# Side-chain substitutions in a minibinder for a CopG family protein

The target is a ribbon-helix-helix protein of the CopG family, from Alphaproteobacteria.

Target sequence: MRHRHALYLSEAMTQRLQLVAEAHRLSKSEILERALRRYLTAENNDTSRDLINIQQEANARSLRRLERDLAIAVELTATFVRYFVMITPPLPEDTHEAARALGKLRFEQVMESVANRLKTDRGLVARVMAMVDQGHPHEPHADSRQPGEAYAPSTTDAV

Starting binder: MLTPKERQKEWVAQGLEAYAAITEVLKALVRRKGKQLLARSNSEEERREIRRKVRRMKRRPDRALREFIRFAEKRFS

Here is the predicted structure of the unmutated complex.
Amino acid sequence: MRHRHALYLSEAMTQRLQLVAEAHRLSKSEILERALRRYLTAENNDTSRDLINIQQEANARSLRRLERDLAIAVELTATFVRYFVMITPPLPEDTHEAARALGKLRFEQVMESVANRLKTDRGLVARVMAMVDQGHPHEPHADSRQPGEAYAPSTTDAV
Amino acid sequence: MLTPKERQKEWVAQGLEAYAAITEVLKALVRRKGKQLLARSNSEEERREIRRKVRRMKRRPDRALREFIRFAEKRFS
């Protein structure tokens, strides 16, 4: 049993509704009922809240991975620089300017090498990621979103 | 004519320049990821949290650089 309703639509929406009705060979009432059904289903608060929560959790995981990777990069850089200054002898007296120019050239060559490795999947990062894929992933259940393990970095004894 | 100690200080200062450049690259990468996540966020509360964590993460490279400066001053002064 259908019930009659009187509605007001903008001229633009009325024109679009007419075009869609003709293109799909459907009544305007059937198109509106399908659109309303879709809208009311999407307004299901539980479904909409679940999708929002899933996206927020994905963003939070991405931030945690970034923070871990940043910490690794920072510690490796700090360790290397300390090691480098400890083992590198002072330059000879009359070679400072030549050594600086050569150092700049070599640094540019290193940057170029890094850029080339990043383009080709044969770089250091690609090799490290291949080794990780052969072992266990850092995040448990990477192919399932089971919540039980993602929050495990608890501080026991925080009290 | 520089003494051996003065030459070593200049060498360490050049290493510091490179380290500072690396530090700025790391912070720029964190800023870029933060922008991407802000564009995907669904609420102002989530955006505030993302901004807070990005700010916190940028402090880590700066702290490591300050610790290197203290290390270098202690060892090469």
């Amino acid at each position: 049993m259908r019930h009659r309703h009187a509605l007001y639509l903008s001229e633009a929406m009325t024109q679009r509704l007419q075009l869609v009705a003709e293109a799909h060979r459907l009544s305007k009432s059937e198109i509106l009922e399908r659109a309303l059904r879709r809208y009311l289903t999407a307004e299901n608060n539980d479904t909409s809240r679940d999708l929002i929560n899933i996206q927020q959790e994905a963003n939070a995981r991405s931030l945690r991975r970034l923070e871990r990777d940043l910490a690794i990069a920072v510690e490796l850089t700090a360790t290397f620089v300390r090691y480098f200054v400890m083992i590198t002898p002072p330059l000879p007296e009359d070679t400072h300017e030549a050594a600086r120019a050569l150092g700049k050239l070599r640094f540019e060559q290193v940057m170029e090498s890094v850029a080339n490795r990043l383009k080709t999947d044969r770089g250091l990062v690609a090799r490290v990621m291949a080794m990780v894929d052969q072992g266990h992933p850092h995040e448990p259940h990477a192919d399932s979103r089971q919540p039980g393990e993602a929050y495990a970095p608890s501080t026991t004894d925080a009290v | 004519m520089l003494t051996p100690k003065e030459r070593q200080k200049e060498w360490v200062a050049q290493g510091l320049e490179a380290y500072a450049a690396i530090t700025e690259v790391l912070k720029a990468l964190v800023r870029r990821k933060g922008k991407q996540l802000l564009a995907r966020s669904n609420s102002e509360e989530e955006r505030r949290e993302i901004r807070r964590k990005v700010r916190r993460m940028k402090r880590r490279p700066d702290r490591a650089l300050r610790e290197f400066i203290r290390f270098a001053e202690k060892r090469f002064s």

All structures and outcomes here are computed by a structure prediction model, so real binding may differ.

## E10V + E46R + M57Y

On the binder's second helix, M57 lies against target L66, E67 and L70, and E46 meets Q56 and hydrogen-bonds to N59. Binder E10 only grazes target H96. What happens when all three change?

The modelled interface deteriorates sharply. Y57 reaches target L63 but gives up L70, R46 loses the hydrogen bond, and V10 adds nothing. A rigid ring may fit this groove less well than flexible methionine.

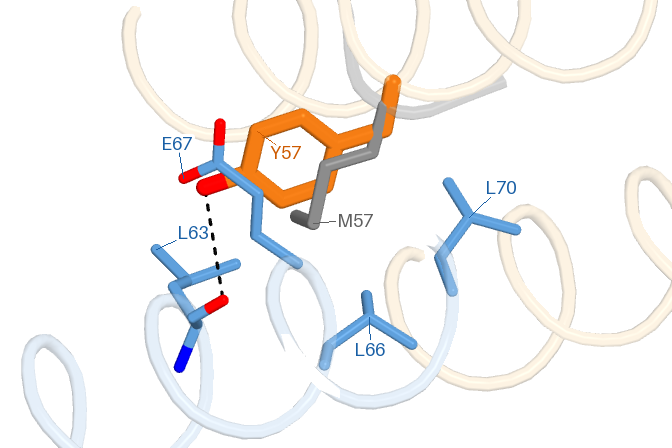
M57Y beside target L63, L66, E67 and L70, with the old side chain gray, the new one orange and target residues blue. Throughout, dashed lines are the polar contacts of just the one model drawn; a bond that most other predictions lack is treated as absent in the text.

## R40N + I50E + M57Q

Binder R40 hydrogen-bonds to target N59, I50 brushes L63, and M57 covers L66, E67 and L70. Can polar replacements serve here?

Computed binding drops steeply, and the binder has no reliable placement. Putting glutamate and glutamine beside the target's leucines probably weakens hydrophobic packing.

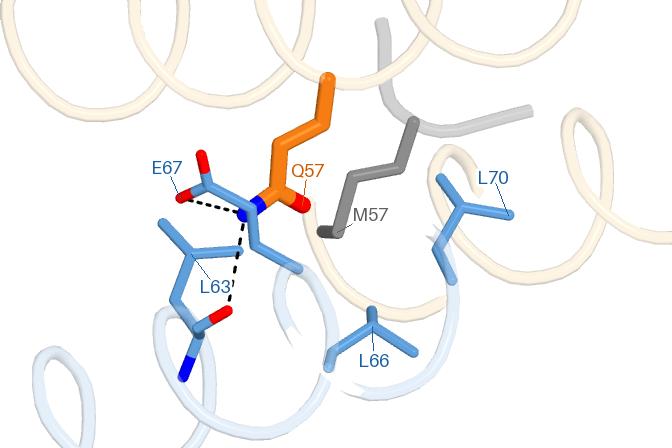
M57Q with target L63, L66, E67 and L70.

## I22L + L37M + N42W

On the binder's first helix, I22 touches target T77, and L37 rests on N59, S62 and L63. Binder N42, in the loop, skims target I52 and Q55. How do two conservative substitutions and a bulky one fare?

Computed binding goes far down. L22 keeps T77, M37 loses S62, and W42 finds almost nothing to hold. Contacts with target A78, R82 and R100 also vanish, but the local changes hardly explain so large a fall.

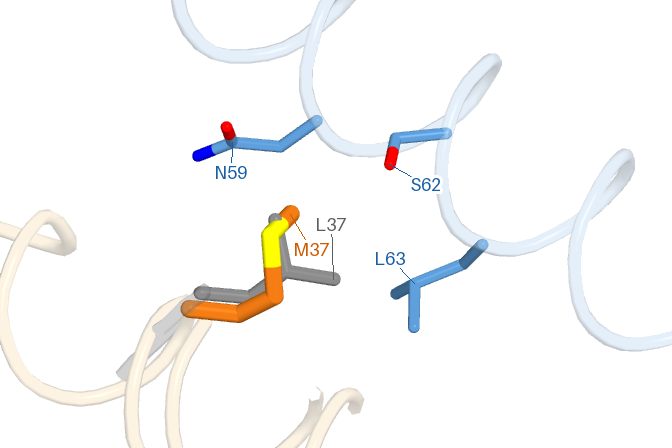
L37M with target N59, S62 and L63, the old binder laid onto the new pose.

## M1R + W11E + E67Y

Binder W11 sits against target F84, T88 and L91, while M1 touches E93 and the binder's E67 grazes R82. Can a charged side chain stand in for tryptophan?

The modelled interface deteriorates. E11 hydrogen-bonds to the backbone of target L91 and meets P90 and H96, but leaves F84 and T88. R1 and Y67 contribute little. The new bond may not repay the lost aromatic surface.

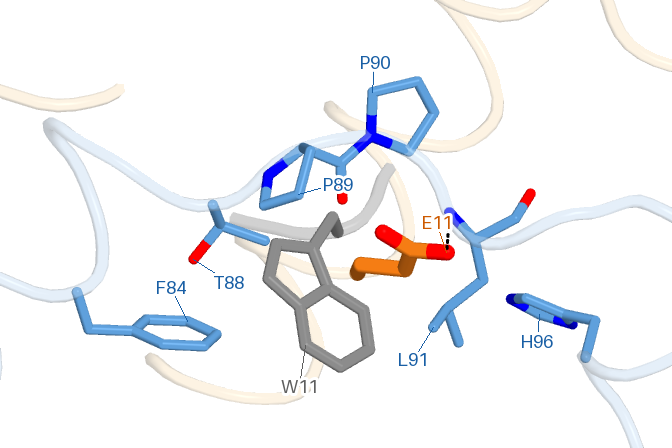
W11E with target F84, T88, P89, P90, L91 and H96.

## S41A + F71L + R75K

Binder F71 leans on target R82 and M86, whereas S41 and R75 just brush target N59 and M86, respectively. Does it matter if each becomes a little smaller?

Computed binding falls a long way. K75 bonds to the backbone of target V85 and A41 still brushes N59, but L71 has no stable partner. Leucine may lack the reach and flat face of phenylalanine.

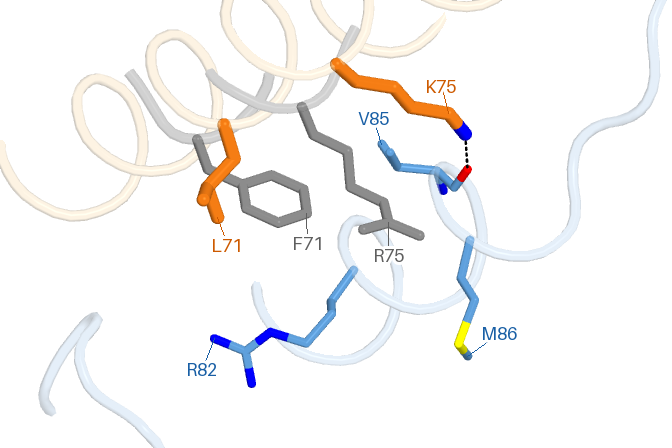
F71L + R75K with target R82, V85 and M86.

## W11L + Q14R + P61E

Binder W11 contacts target F84, T88 and L91, Q14 contacts R100, and P61 contacts V74. What follows from a smaller hydrophobe and two new charges?

The modelled interface deteriorates badly, with no dependable pose. R14 could repel target R100, E61 brings charge to a valine, and L11 covers less surface; any of these might contribute.

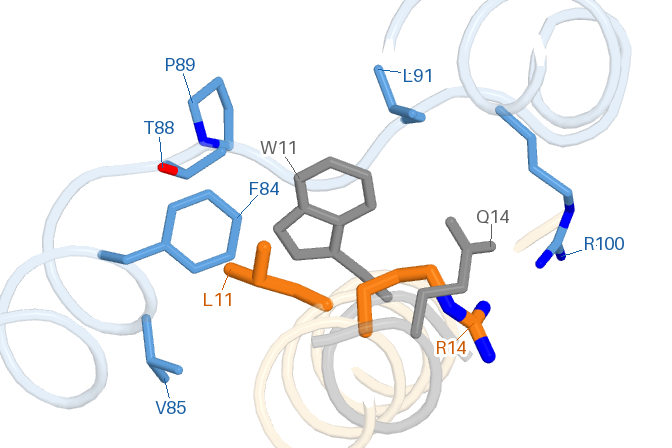
W11L + Q14R with target F84, V85, T88, P89, L91 and R100.

## M1L + P4V + P61Q

Binder M1 touches target E93, P4 has no regular partner, and P61 rests on target V74. Are the prolines replaceable?

In this combination, computed binding plunges and the pose is uncertain. Uncharged glutamine may also suit V74 poorly, or proline may be needed to shape the binder's helix.

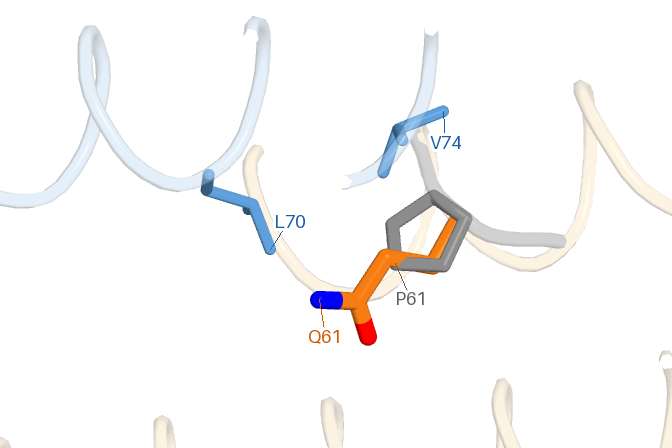
P61Q with target L70 and V74, the variant laid onto the earlier design's pose.

## M1Q + R7K + P61K

Binder R7 hydrogen-bonds to the backbone of target L91 and, like M1, touches E93. Binder P61 faces target V74. What do two lysines and a glutamine do?

Computed binding goes down heavily, again without a trustworthy pose. All three designs lacking P61 share this result, which suggests that the proline matters, although it never changes alone.

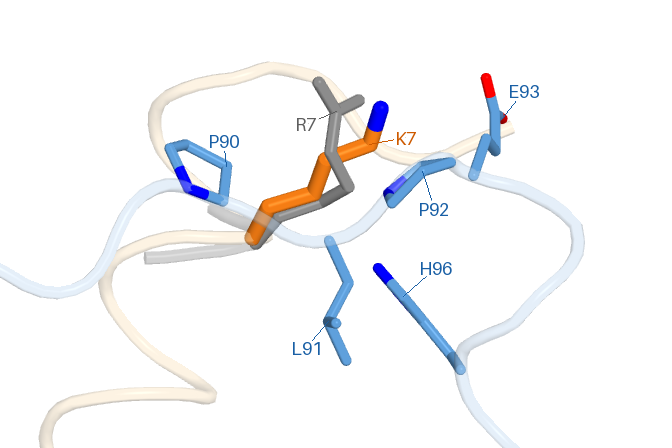
R7K with target P90, L91, P92, E93 and H96.

## E10D + R66E + F68V

Binder F68 spans target V81, R82 and V85, E10 grazes H96, and R66 has no steady contact. What comes of shortening two side chains and reversing a charge?

The modelled interface improves, and this design becomes the parent sequence. In a shifted pose, D10 hydrogen-bonds to target H96 and forms a salt bridge with R100, V68 sits on A78 and V81, and E66 skims H141 and R145. Binder P4 and Q8 also engage the target's T88–P90 loop. Aspartate seems to place its charge better, and valine may let the helix settle differently.

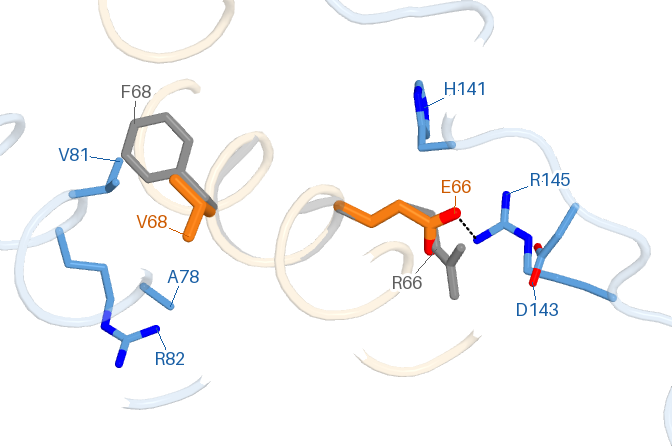
F68V + R66E with target A78, V81, R82, H141, D143 and R145, the old binder laid onto the new pose.

## P4K + L16F + R75N

In the new parent sequence, P4 rests on target P90, R75 rests on V85, and L16 grazes V81. How does the interface respond?

Computed binding goes down. F16 gains target V81 and V85, but K4 and N75 lose their partners. As the pose moves, binder R7 and Q8 lose their backbone hydrogen bonds to the target loop, which may outweigh the added packing.

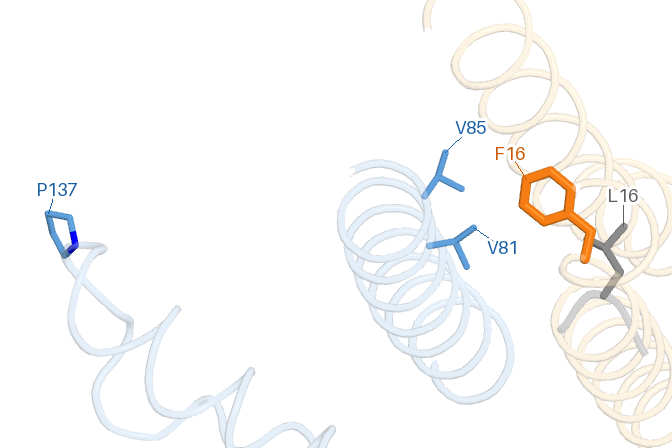
L16F with target V81, V85 and P137.

## R7N + L37W + F76M

Binder R7 bonds to the backbone of target L91 and lies along P92, E93 and H96. Binder L37 meets target N59, S62 and L63, and F76 skims V85. Can the bulk be redistributed?

The modelled interface deteriorates greatly. N7 keeps the bond and H96 but loses P92 and E93, and M76 disengages. W37 trades N59 for L66 and hydrogen-bonds to S62. Its size may drive the accompanying pose shift, which takes binder W11 off target F84.

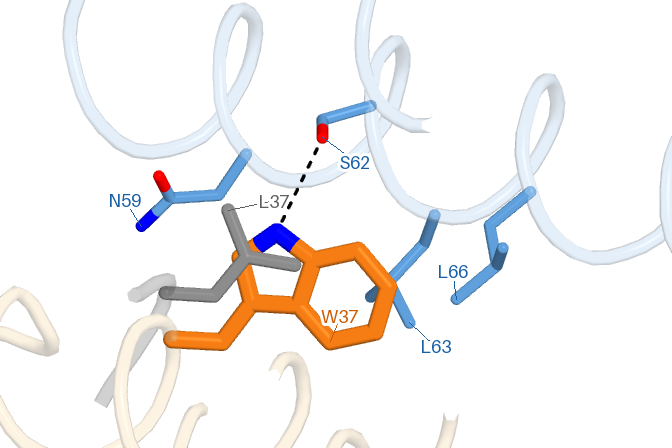
L37W with target N59, S62, L63 and L66.

## A18N + A21K + K58V

Binder A18 and A21 both touch target F107, and A21 also meets V128. Binder K58 forms a salt bridge with target D157. What if the alanines grow and that bridge goes?

Computed binding goes up, making this the parent sequence. N18 stays on F107, while K21 stretches across F107, M129 and V132 to a salt bridge with D133. V58 has no steady partner. The pose shifts, and binder E24 and R32 reach target V132 and D121. Lysine probably fits because its carbon chain covers hydrophobic surface while its tip pairs with an acid.

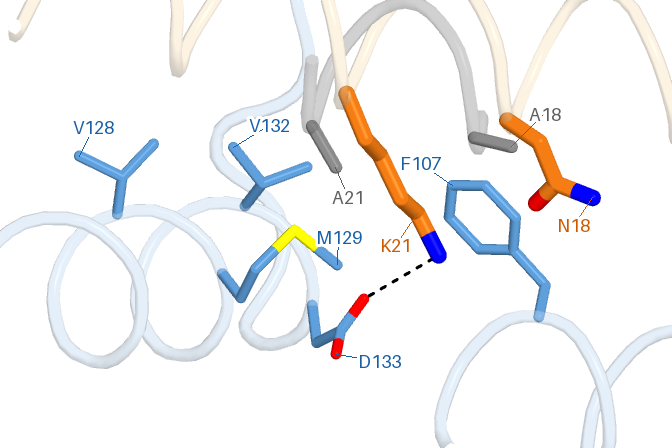
A21K + A18N with target F107, V128, M129, V132 and D133.

## R32H + E46N + V68F

Binder R32 lies on target L124 and forms a salt bridge with D121, E46 meets Q56 and bonds to N59, and V68 touches A78 and V81. What happens when phenylalanine returns alongside two neutral replacements?

The modelled interface deteriorates. F68 regains its original contacts, but H32 keeps only L124 and N46 only Q56. The pose moves, and binder P4 and Q8 lose contacts with the target loop. Either the lost polar pairings or the larger ring could be responsible.

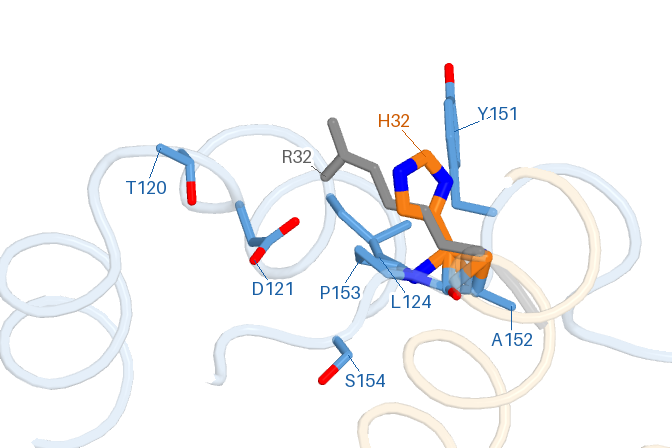
R32H with target T120, D121, L124 and Y151–S154.

## A20G + E46D + L65Y

Binder A20 and L65 have no steady partners, while E46 holds target Q56 and N59. Will a shorter acid reach?

Computed binding stays about level, so the parent sequence stands. D46 keeps both contacts, including the hydrogen bond, suggesting that either acid fits. Y65 meets target H138 and G20 grazes it, without evident benefit.

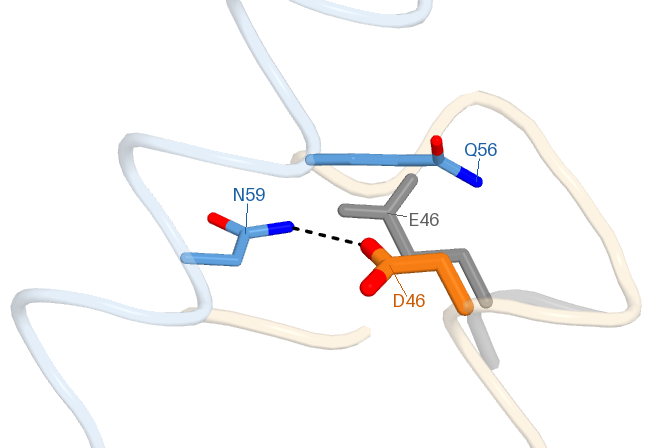
E46D with target Q56 and N59.

## N18P + K35R + R60Y

Binder N18 touches target F107, K35 has no regular contact, and R60 crosses A71 and V74 to a salt bridge with E75. How do proline, arginine and tyrosine compare?

Computed binding goes down sharply. P18 retains F107, R35 skims target E149, and Y60 keeps the packing but replaces the salt bridge with a hydrogen bond. The pose shifts, and binder M1, P4 and R7 lose contacts, possibly because proline distorts the middle of their helix.

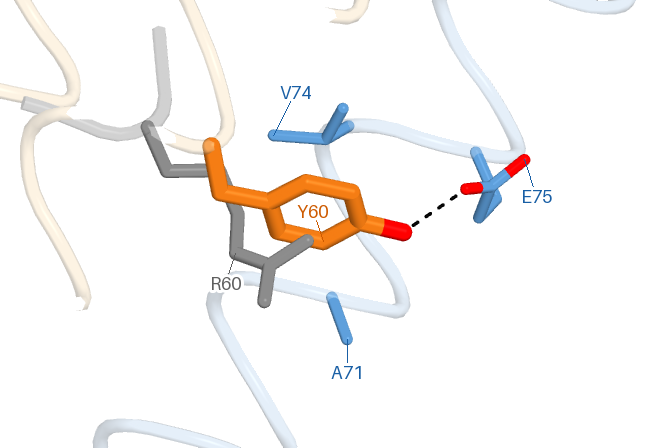
R60Y with target A71, V74 and E75.

## K35R + S41T + R55K

Binder K35 and R55 lack steady contacts, and S41 brushes target N59. Do like-for-like substitutions register?

The modelled interface is essentially unchanged, and the parent sequence stays. T41 gains a hydrogen bond to N59 as binder E46 loses one, perhaps an even exchange. R35 and K55 remain unengaged, so K35R is unlikely to explain the previous trial's fall.

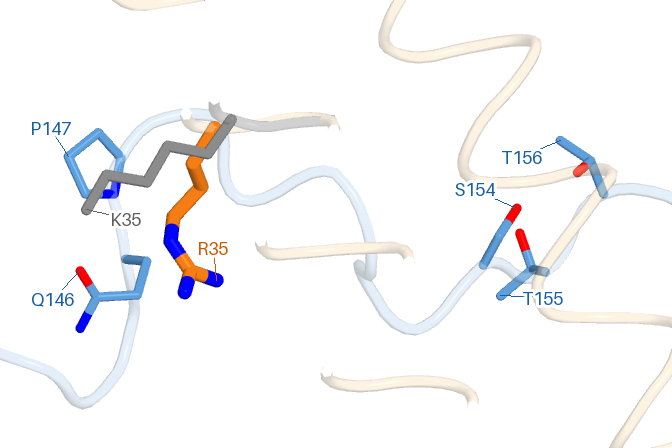
K35R with target Q146, P147, S154, T155 and T156.

## Y19F + R40E + R56Q

Binder Y19 lies on target T77, A78 and V81, R40 grazes Q55 and N59, and R56 forms a salt bridge with E67. What does removing a hydroxyl and two positive charges do?

Computed binding hardly moves, and the parent sequence is retained. F19 keeps all three contacts, suggesting that the ring does the work. E40 disengages and Q56 only skims target E67. That bridge may be dispensable, or offset as binder W11 regains target F84 and T88.

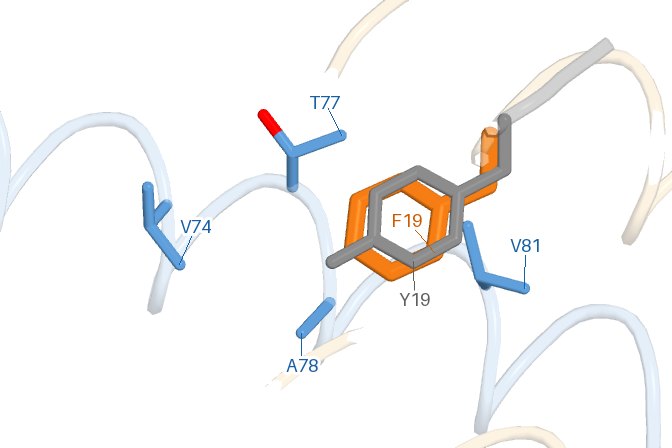
Y19F with target V74, T77, A78 and V81.

## The final design and what the predictions favor

The best design carries E10D + R66E + F68V and A18N + A21K + K58V. Its modelled interface is confidently predicted and greatly improved over the start.

Final binder: MLTPKERQKDWVAQGLENYAKITEVLKALVRRKGKQLLARSNSEEERREIRRKVRRMVRRPDRALEEVIRFAEKRFS

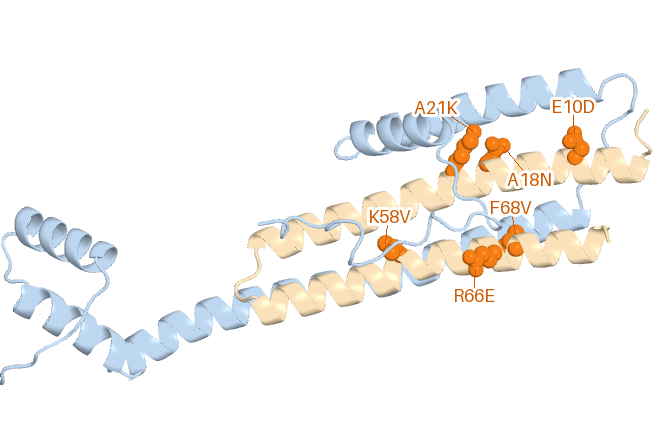
The final complex, with the target pale blue, the binder pale orange and side chains that differ from the start as orange spheres.

Because substitutions come in groups, each position's role is an inference. Along the target's long helix from L63 to M86, the predictions favor well-fitted nonpolar side chains: binder L37, M57, P61, V68, F71 and an aromatic ring at 19. Near the target's T88–E93 loop, they favor W11 for packing, with R7 and Q8 bonding to the backbone.

Charges appear most useful beside that packing: binder D10 with target R100, K21 with D133, R32 with D121, and R60 with E75. Binder position 46 accepts either acid, and the bridges from 56 and 58 look expendable.

The predictions argue against polar replacements at binder positions 11, 57 and 61, bulky rings at 37 and 57, a smaller side chain at 71, and proline in the middle of the first helix.